The target is the mRNA interferase RelE/StbE from Actinomycetota.

Target sequence: MSLPLRWHDDVPADLRRVRERFGAEAFEQARQVITSLPGDPLLGDWLTDHPGTGDLSTCRKVKSGPDEIAPDGTNLGPALRLVYRLLPSNTDVQQVEVLCIAPRRDLIAYAVAAARLQ

Starting binder: QEEPDDDDDDGPESKLFYKLYMEVMKALRERREEFIKEGLSPKEMFEEYTKDIKKIVEKKVEEEGIPEEEGEDILRAMREIAKREVKEIERALQ

Folding the sequences together gives this model.
Amino acid sequence: MSLPLRWHDDVPADLRRVRERFGAEAFEQARQVITSLPGDPLLGDWLTDHPGTGDLSTCRKVKSGPDEIAPDGTNLGPALRLVYRLLPSNTDVQQVEVLCIAPRRDLIAYAVAAARLQ
Amino acid sequence: QEEPDDDDDDGPESKLFYKLYMEVMKALRERREEFIKEGLSPKEMFEEYTKDIKKIVEKKVEEEGIPEEEGEDILRAMREIAKREVKEIERALQ
């Protein structure tokens, strides 16, 4: 069964930015995650309230994109986060809403998602 | 087993962003009453907030040697926060 899918108005711009900065493969990977969510809404990891960005407890994230390597050589894992929420809640799932796709570093994806939840 | 997965993936580098977030929020709050008193439109408020945020972020980027691309991502995130603040002011004025 496939749930209704919607996305924040600025998500298409997020995808274009992913393509420009991380390439076509990263863009396609993000697009495939988005199209898979209606059929697999619990795919992402559940998020919490975060004091530096806001309350993301209704949201989930999917790791995406190429691995990011720290200056000291540490592999930080996939560079991007796709943040989405389940409506009306994680326990009563009737719709999927994608909030953003953005870099993980510096909490950027989470700050953007929290700001868009308004 | 499903359990919340908070921001542990972002590690210690998130401390810089947290400091910037707090500085930006302080600056935005300090100007909120001024905007209401002056009767600025939502567009004007957002433009003023963007100028404030740009100064703060560009100064920190220079001080910390943050790469240009990372600085632009930070600025974009803070502008999303400014949009939220303008919406909150609008709701408060209803």
């Amino acid at each position: 069964m496939s749930l209704p899918l919607r996305w924040h108005d600025d998500v298409p711009a997020d995808l274009r930015r992913v393509r420009e900065r991380f390439g076509a493969e990263a863009f396609e990977q993000a697009r495939q995650v988005i199209t898979s969510l209606p059929g697999d809404p619990l795919l992402g990891d559940w998020l919490t309230d975060h004091p530096g960005t806001g309350d993301l407890s209704t949201c989930r994230k999917v790791k995406s994109g190429p691995d990011e390597i720290a200056p000291d050589g540490t592999n930080l894992g996939p560079a991007l986060r796709l943040v989405y929420r389940l409506l009306p809640s994680n326990t009563d799932v009737q719709q999927v809403e994608v909030l953003c796709i953005a870099p993980r570093r510096d909490l950027i994806a989470y700050a953007v998602a929290a700001a868009r939840l308004q | 087993q499903e359990e919340p997965d908070d921001d542990d993936d972002d590690g210690p580098e998130s401390k810089l962003f947290y400091k910037l977030y707090m500085e930006v929020m302080k600056a935005l709050r300090e100007r909120r009453e001024e905007f209401i008193k002056e009767g600025l439109s939502p567009k004007e408020m957002f433009e003023e907030y963007t100028k404030d945020i740009k100064k703060i972020v560009e100064k920190k980027v220079e001080e910390e040697g943050i790469p240009e691309e990372e600085g632009e991502d930070i600025l974009r995130a803070m502008r999303e926060i400014a949009k939220r603040e303008v919406k909150e002011i609008e709701r408060a004025l209803q």

All the structures and outcomes here are computed predictions rather than measurements, and real binding may differ.

## Asp9→Pro and Arg76→Met

The first variant pairs Asp9→Pro with Arg76→Met and, by the model, is more likely to bind than the starting design. In the binder's opening loop, Asp9 had no lasting partner, whereas proline rests against the target's His50. On helix 3, Arg76 sat near the target's positive Arg17 and Arg21. Methionine keeps the Arg17 contact and adds the target's Val112, plausibly trading repulsion for hydrophobic packing.

The binder's loop also leaves the target's Trp46 and forms a salt bridge from Asp6 to the target's Arg104. Either swap could account for the gain, and both carry forward in the incumbent, the best design so far.

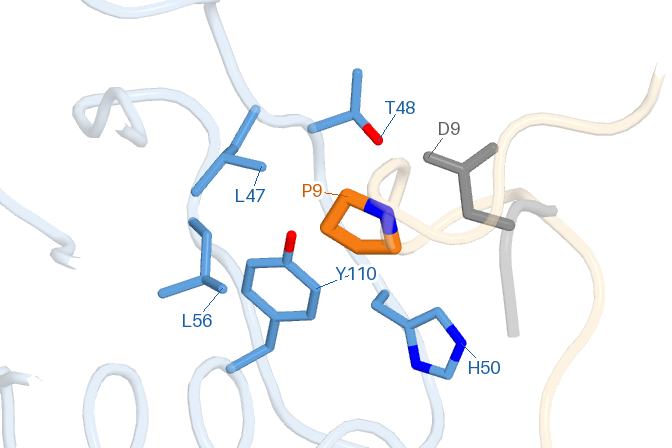
Asp9→Pro near the target's His50, with the old binder laid onto the new pose, the old side chain gray, the new one orange and target residues blue. These views use one predicted model apiece and draw its polar contacts as dashes; the discussion ignores those that don't recur across predictions.

## Phe17→Asp and Met76→Phe

With Phe17→Asp and Met76→Phe, the modelled chance of binding is about the same. Phe17, on helix 1, lay against the target's Asp106, Ile108 and Ala111, and aspartate holds none of them. Phe76 touches the target's Arg17 and Val112, as methionine did. The pose shifts, and a new hydrogen bond between the binder's Lys15 and the target's Asp106 may offset some of the loss. The incumbent stays.

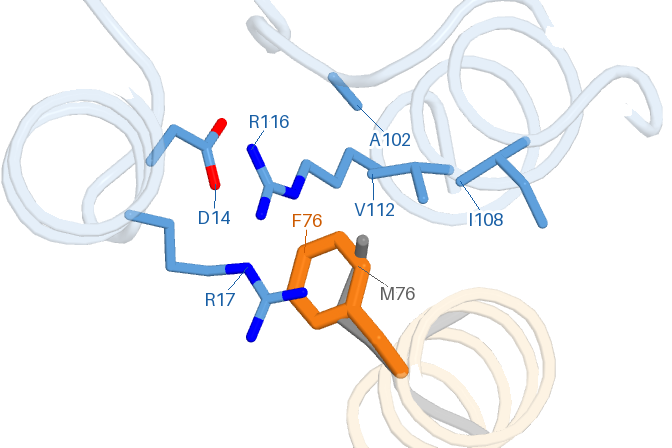
Met76→Phe, with the target's Arg17, Ile108 and Val112.

## Tyr18→Gln and Lys83→Tyr

Combining Tyr18→Gln and Lys83→Tyr makes the binder far less likely to bind, by the model, and both are dropped. Tyr18, on helix 1, covered the target's Gly52, while Lys83, on helix 3, formed a salt bridge with the target's Asp10. The variant cannot be placed reliably on the target. Losing either the ring or the charge could be responsible.

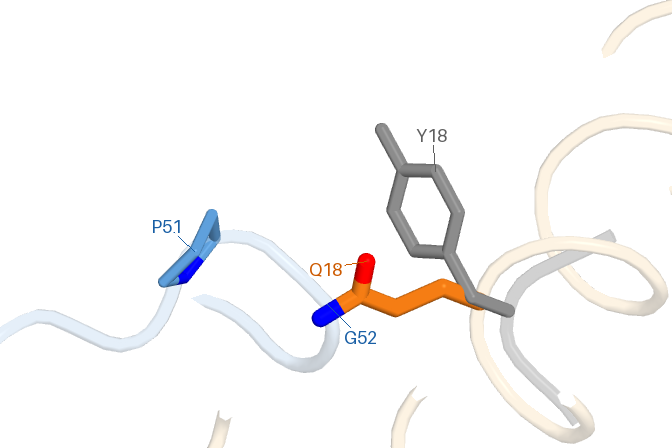
Tyr18→Gln beside the target's Pro51 and Gly52.

## Lys87→Arg

Lys87→Arg, late in helix 3, gives a variant the model finds more likely to bind. Lysine made no consistent contact, but arginine hydrogen-bonds to the backbone of the target's Ala115 and Gln118. Its broad guanidinium group offers several donors, which probably suits the exposed carbonyls where the target's last helix ends. This becomes the incumbent.

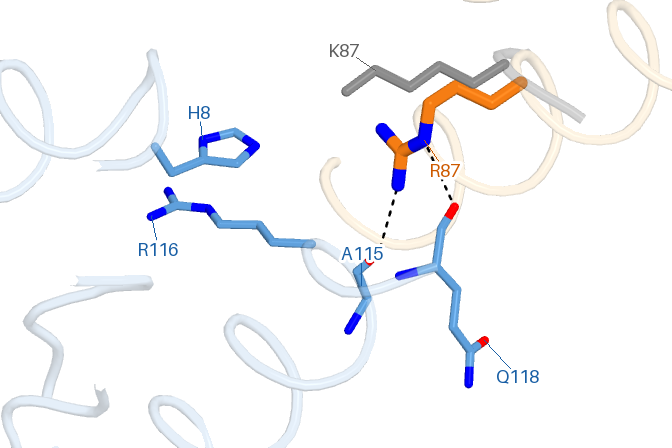
Lys87→Arg near the target's Ala115, Arg116 and Gln118.

## Arg87→Glu

Arg87→Glu leaves the design less likely to bind in the prediction. Both backbone partners lose their hydrogen bonds, and glutamate only grazes the target's Gln118. A carboxylate cannot donate to carbonyls, which supports the idea that this position benefits from a donor. Arg87 stays.

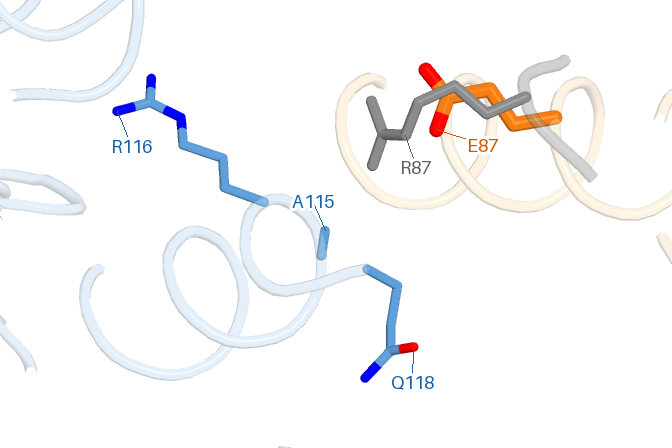
Arg87→Glu, with the target's Ala115, Arg116 and Gln118.

## Glu80→Lys

After Glu80→Lys, the model considers binding far less likely. Glu80, on helix 3, lay against the target's Val112 and formed a salt bridge with its Arg116, despite the nearby negative Asp10. With lysine, no dependable complex emerges. Turning attraction to Arg116 into repulsion seems to cost much more than any pairing with the target's Asp10 could repay, so Glu80 is kept.

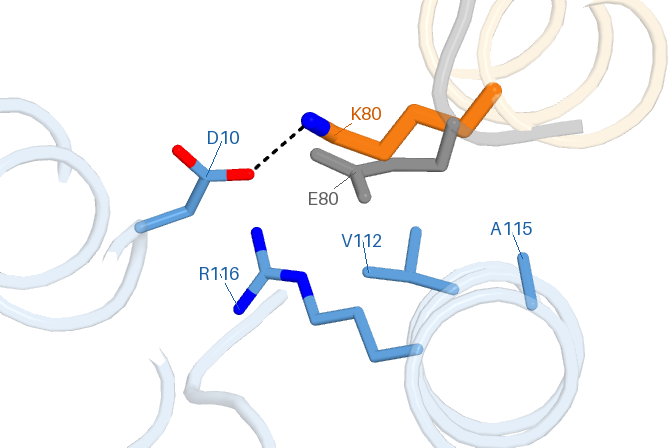
Glu80→Lys among the target's Asp10, Val112 and Arg116.

## Glu13→Gln and Ala77→Gly

The variant with Glu13→Gln and Ala77→Gly is far less likely to bind, according to the model. Glu13, on helix 1, had a salt bridge with the target's Arg104, while neutral glutamine merely brushes its Arg105 and Asp106. On helix 3, Ala77 sat against the target's Ile108, which glycine hardly reaches, and the binder's Ile74 loses that contact too.

Glycine also tends to destabilize helices, so the cause could be lost charge, lost packing or a looser helix. Neither swap is kept.

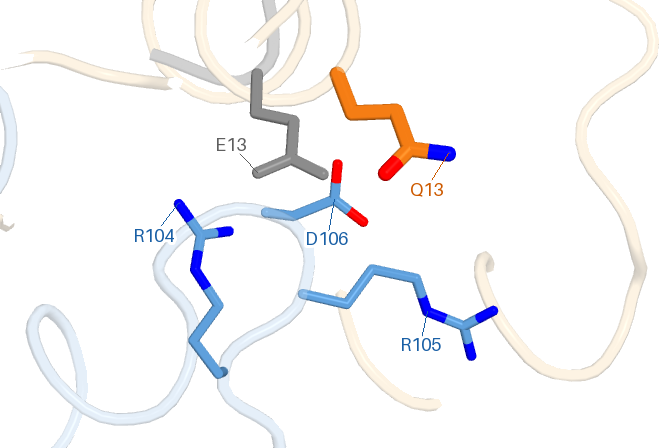
Glu13→Gln beside the target's Arg104, Arg105 and Asp106.

## Leu16→His and Glu80→Asp

By the model, Leu16→His with Glu80→Asp is less likely to bind. Leu16, on helix 1, only skimmed the target's Asp106, and histidine finds no regular partner. Asp80 preserves the salt bridge to the target's Arg116 but, being one carbon shorter, misses Val112. The binder's Asp73 and Ile74 also come away from the target's Ile108, and the bridge from Glu13 to the target's Arg104 breaks. Either swap might cause this loosening, and the incumbent stands.

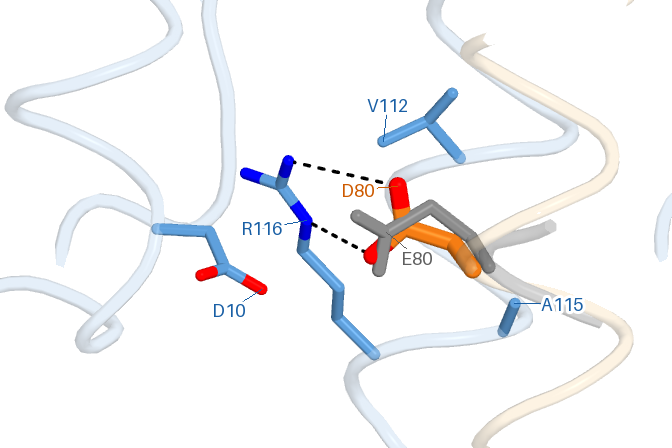
Glu80→Asp, with the target's Asp10, Val112 and Arg116.

## Arg84→Pro

Arg84→Pro leaves the predicted likelihood of binding essentially unchanged. Arginine leaned on the target's Gln118, and proline touches both Gln118 and Ala115. Proline usually strains a helix, and the binder's Arg87 does lose its bond to the target's Ala115, but the added contact may compensate. The charge at position 84 appears dispensable, though the incumbent keeps its arginine.

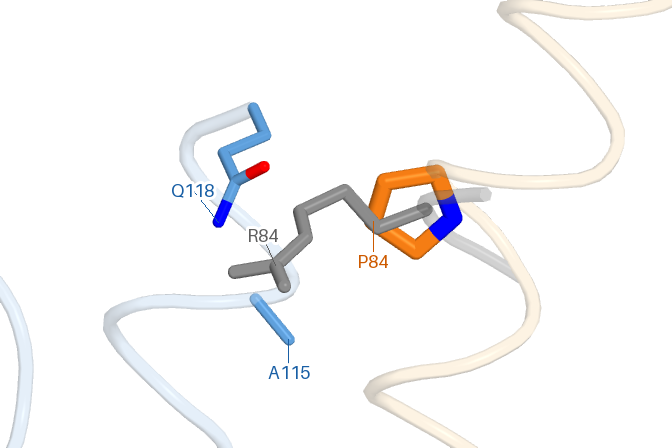
Arg84→Pro next to the target's Ala115 and Gln118.

## Lys83→Tyr

On its own, Lys83→Tyr is far less likely to bind than the incumbent, by the model. The salt bridge to the target's Asp10 disappears and tyrosine gains nothing steady in return. The binder's Met76 also slips off the target's Val112, and new salt bridges elsewhere do not rescue the variant.

This suggests the lysine helps anchor helix 3, so it stays. Its loss could also explain the earlier result with Tyr18→Gln, leaving that swap's own effect unknown.

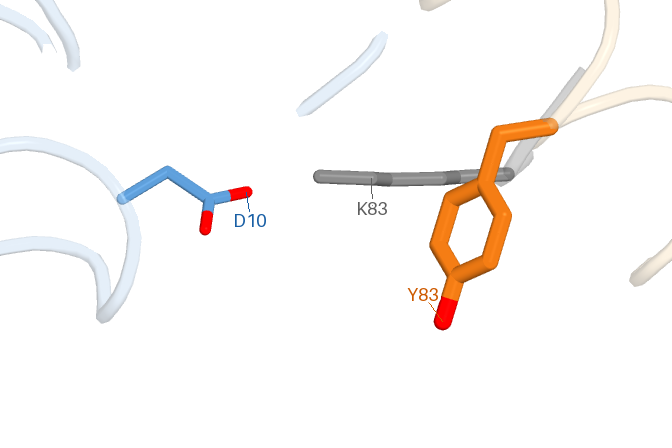
Lys83→Tyr near the target's Asp10.

## Glu70→Arg

With Glu70→Arg, the model rates the design more likely to bind. This helix 3 position lies against the target's Arg105 and Asp106, so either charge has one friendly neighbor and one hostile one. Glutamate sat close to the like charge of Asp106, whereas arginine forms a salt bridge with it. That pairing apparently outweighs being near Arg105, and Arg70 joins the incumbent.

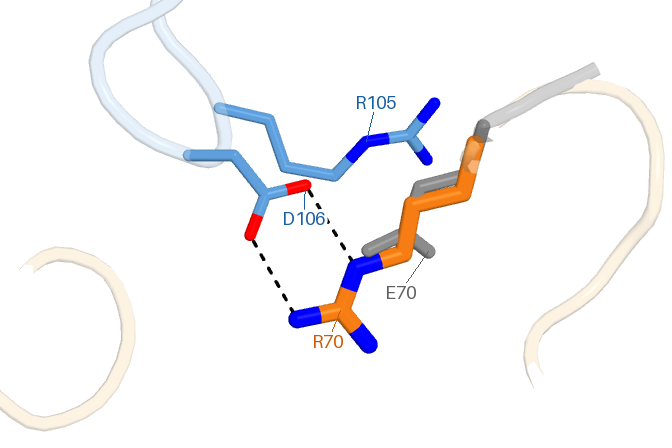
Glu70→Arg beside the target's Arg105 and Asp106.

## Phe17→Met and Tyr21→His

Two helix 1 swaps, Phe17→Met and Tyr21→His, together make binding more likely in the model. The binder's Phe17 touched the target's Ile108 and Ala111, while methionine settles against Asp106. The binder's Tyr21 had no stable contact in the incumbent, and histidine just grazes the target's Gly52.

Between the two, Tyr18 now reaches the target's Pro51. Smaller neighbors may let its ring seat better, but the contacts do not clearly explain the gain or separate the swaps. Both carry forward.

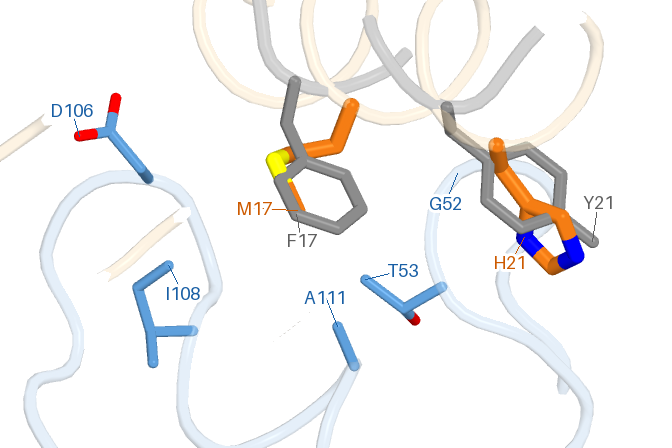
Phe17→Met and Tyr21→His, with the target's Gly52, Asp106, Ile108 and Ala111.

## Ile81→Val

The Ile81→Val variant is about as likely to bind as the incumbent, by the model. Both side chains make only glancing contact from helix 3 to the target's Ala115, so removing one carbon probably costs little. Ile81 remains.

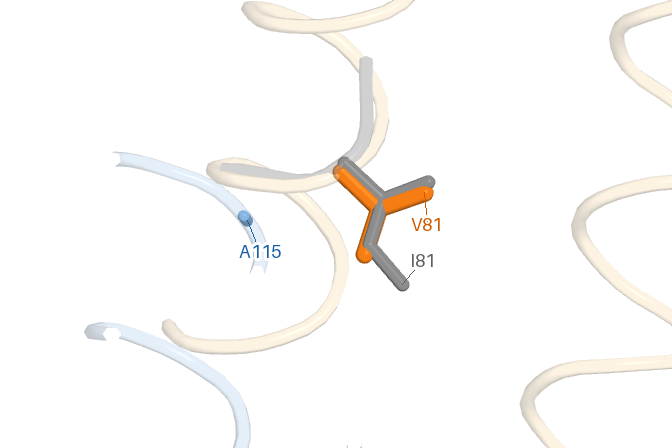
Ile81→Val near the target's Ala115.

## Glu80→Asp and Arg84→Tyr

Glu80→Asp together with Arg84→Tyr is predicted to be far less likely to bind. Asp80 still bridges to the target's Arg116 but no longer lies snugly against it or Val112. Tyr84 touches the target's Gln118 as arginine did, while the binder's Arg87 loses its bond to the target's Ala115.

Both variants containing Asp80 fare worse, hinting that glutamate's length matters, although aspartate is never tested alone and the bulky tyrosine may contribute. Both swaps are discarded.

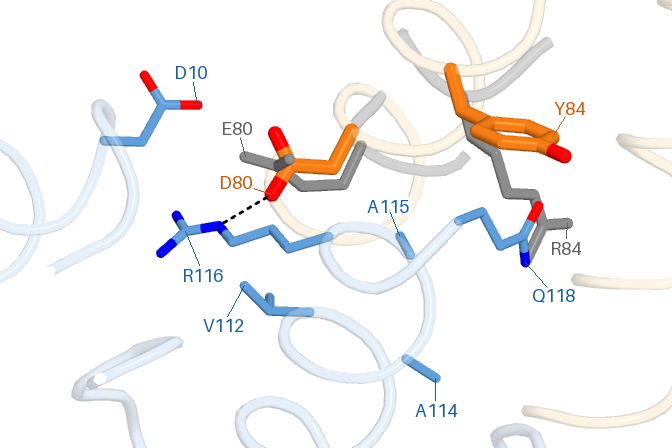
Glu80→Asp and Arg84→Tyr, with the target's Val112, Ala115, Arg116 and Gln118.

## Thr50→Ala

Thr50→Ala makes no appreciable difference to the modelled chance of binding. The position is on helix 2, away from the target, and neither side chain engages it. The incumbent is unchanged.

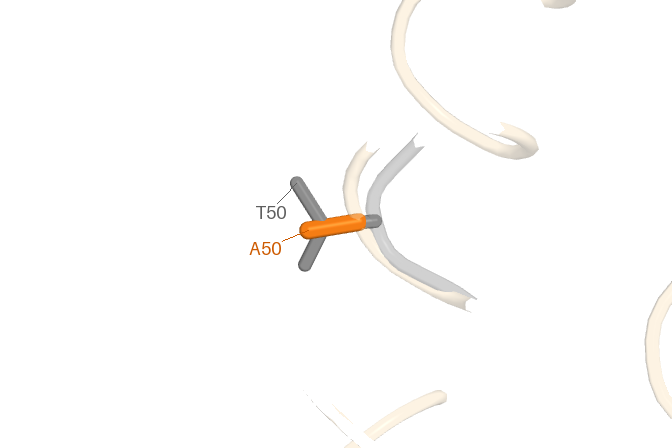
Thr50→Ala, with no target residue close enough to draw.

## Asp7→Thr

With Asp7→Thr in the opening loop, the model sees binding as neither more nor less likely. Aspartate touched the target's His50 and made a backbone hydrogen bond with it. Threonine also hydrogen-bonds to His50 and adds contact with the target's Leu107 and Tyr110. The contacts do not explain why this brings no gain, and Asp7 is retained.

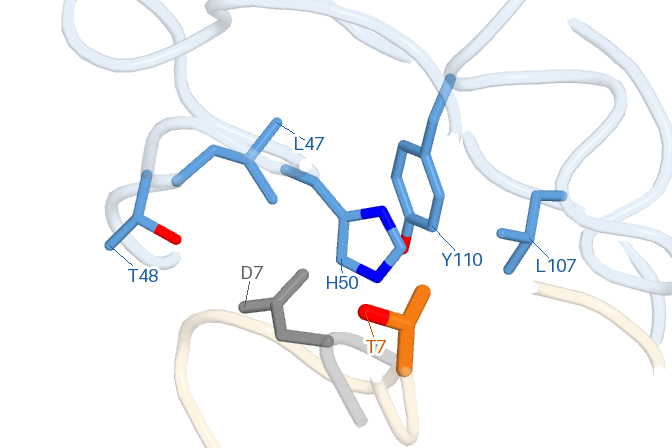
Asp7→Thr among the target's His50, Leu107 and Tyr110.

## Ala77→Asp and Arg84→Lys

Ala77→Asp and Arg84→Lys yield a variant far less likely to bind, by the model. Ala77 fitted against the target's Ile108 and Arg84 against its Gln118, but now the binder has no convincing placement. Aspartate is the likelier cause, since it would push a charge against a hydrophobic surface, while position 84 tolerated even proline. The swaps are not tested separately, and neither is kept.

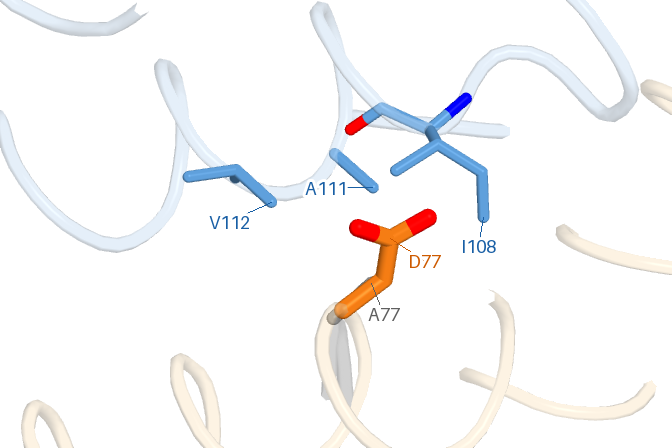
Ala77→Asp near the target's Ile108, Ala111 and Val112, with the variant laid onto the earlier design's pose.

## What this target wants

The best design carries Asp9→Pro, Phe17→Met, Tyr21→His, Glu70→Arg, Arg76→Met and Lys87→Arg. The model places it confidently and finds it far more likely to bind than the starting design.

Final binder: QEEPDDDDPDGPESKLMYKLHMEVMKALRERREEFIKEGLSPKEMFEEYTKDIKKIVEKKVEEEGIPEERGEDILMAMREIAKREVREIERALQ

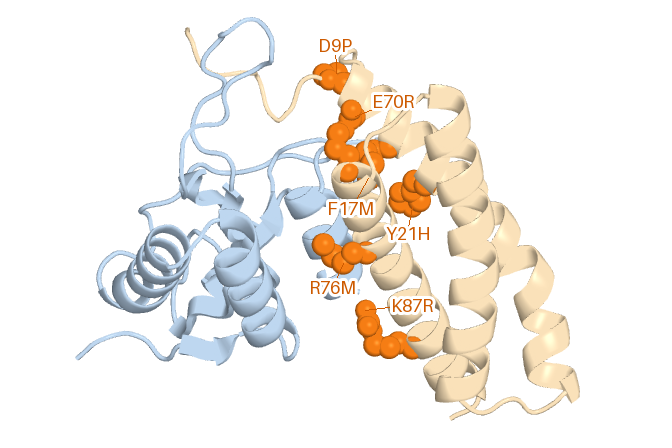
The whole final complex, with the target pale blue, the binder pale orange and side chains that differ from the start as orange spheres.

The predictions favor a binder whose helix 3 matches the target's charges position by position. Single swaps give the clearest evidence: arginine at 70 for the target's Asp106, glutamate at 80 for its Arg116, lysine at 83 for its Asp10, and arginine at 87 for the backbone of its Ala115 and Gln118. The binder's Glu72 and Asp73, never varied, pair with the target's Arg21, and Asp73 with its Arg105 as well.

Between these charges, paired swaps suggest nonpolar side chains, with methionine at 76 against the target's Val112 and alanine at 77 against its Ile108. On helix 1, the favored design uses Glu13 to bridge to the target's Arg104 and Tyr18 to cover its Pro51 and Gly52. In the loop, Asp6 pairs with the target's Lys61 and Arg81. Binder positions 7, 50, 81 and 84 each accept a substitution with little effect.

The predictions argue against reversing the charge at binder positions 80 or 87, or replacing Lys83 with tyrosine. More tentatively, they also disfavor shortening Glu80, neutralizing Glu13, and putting glycine or aspartate at 77.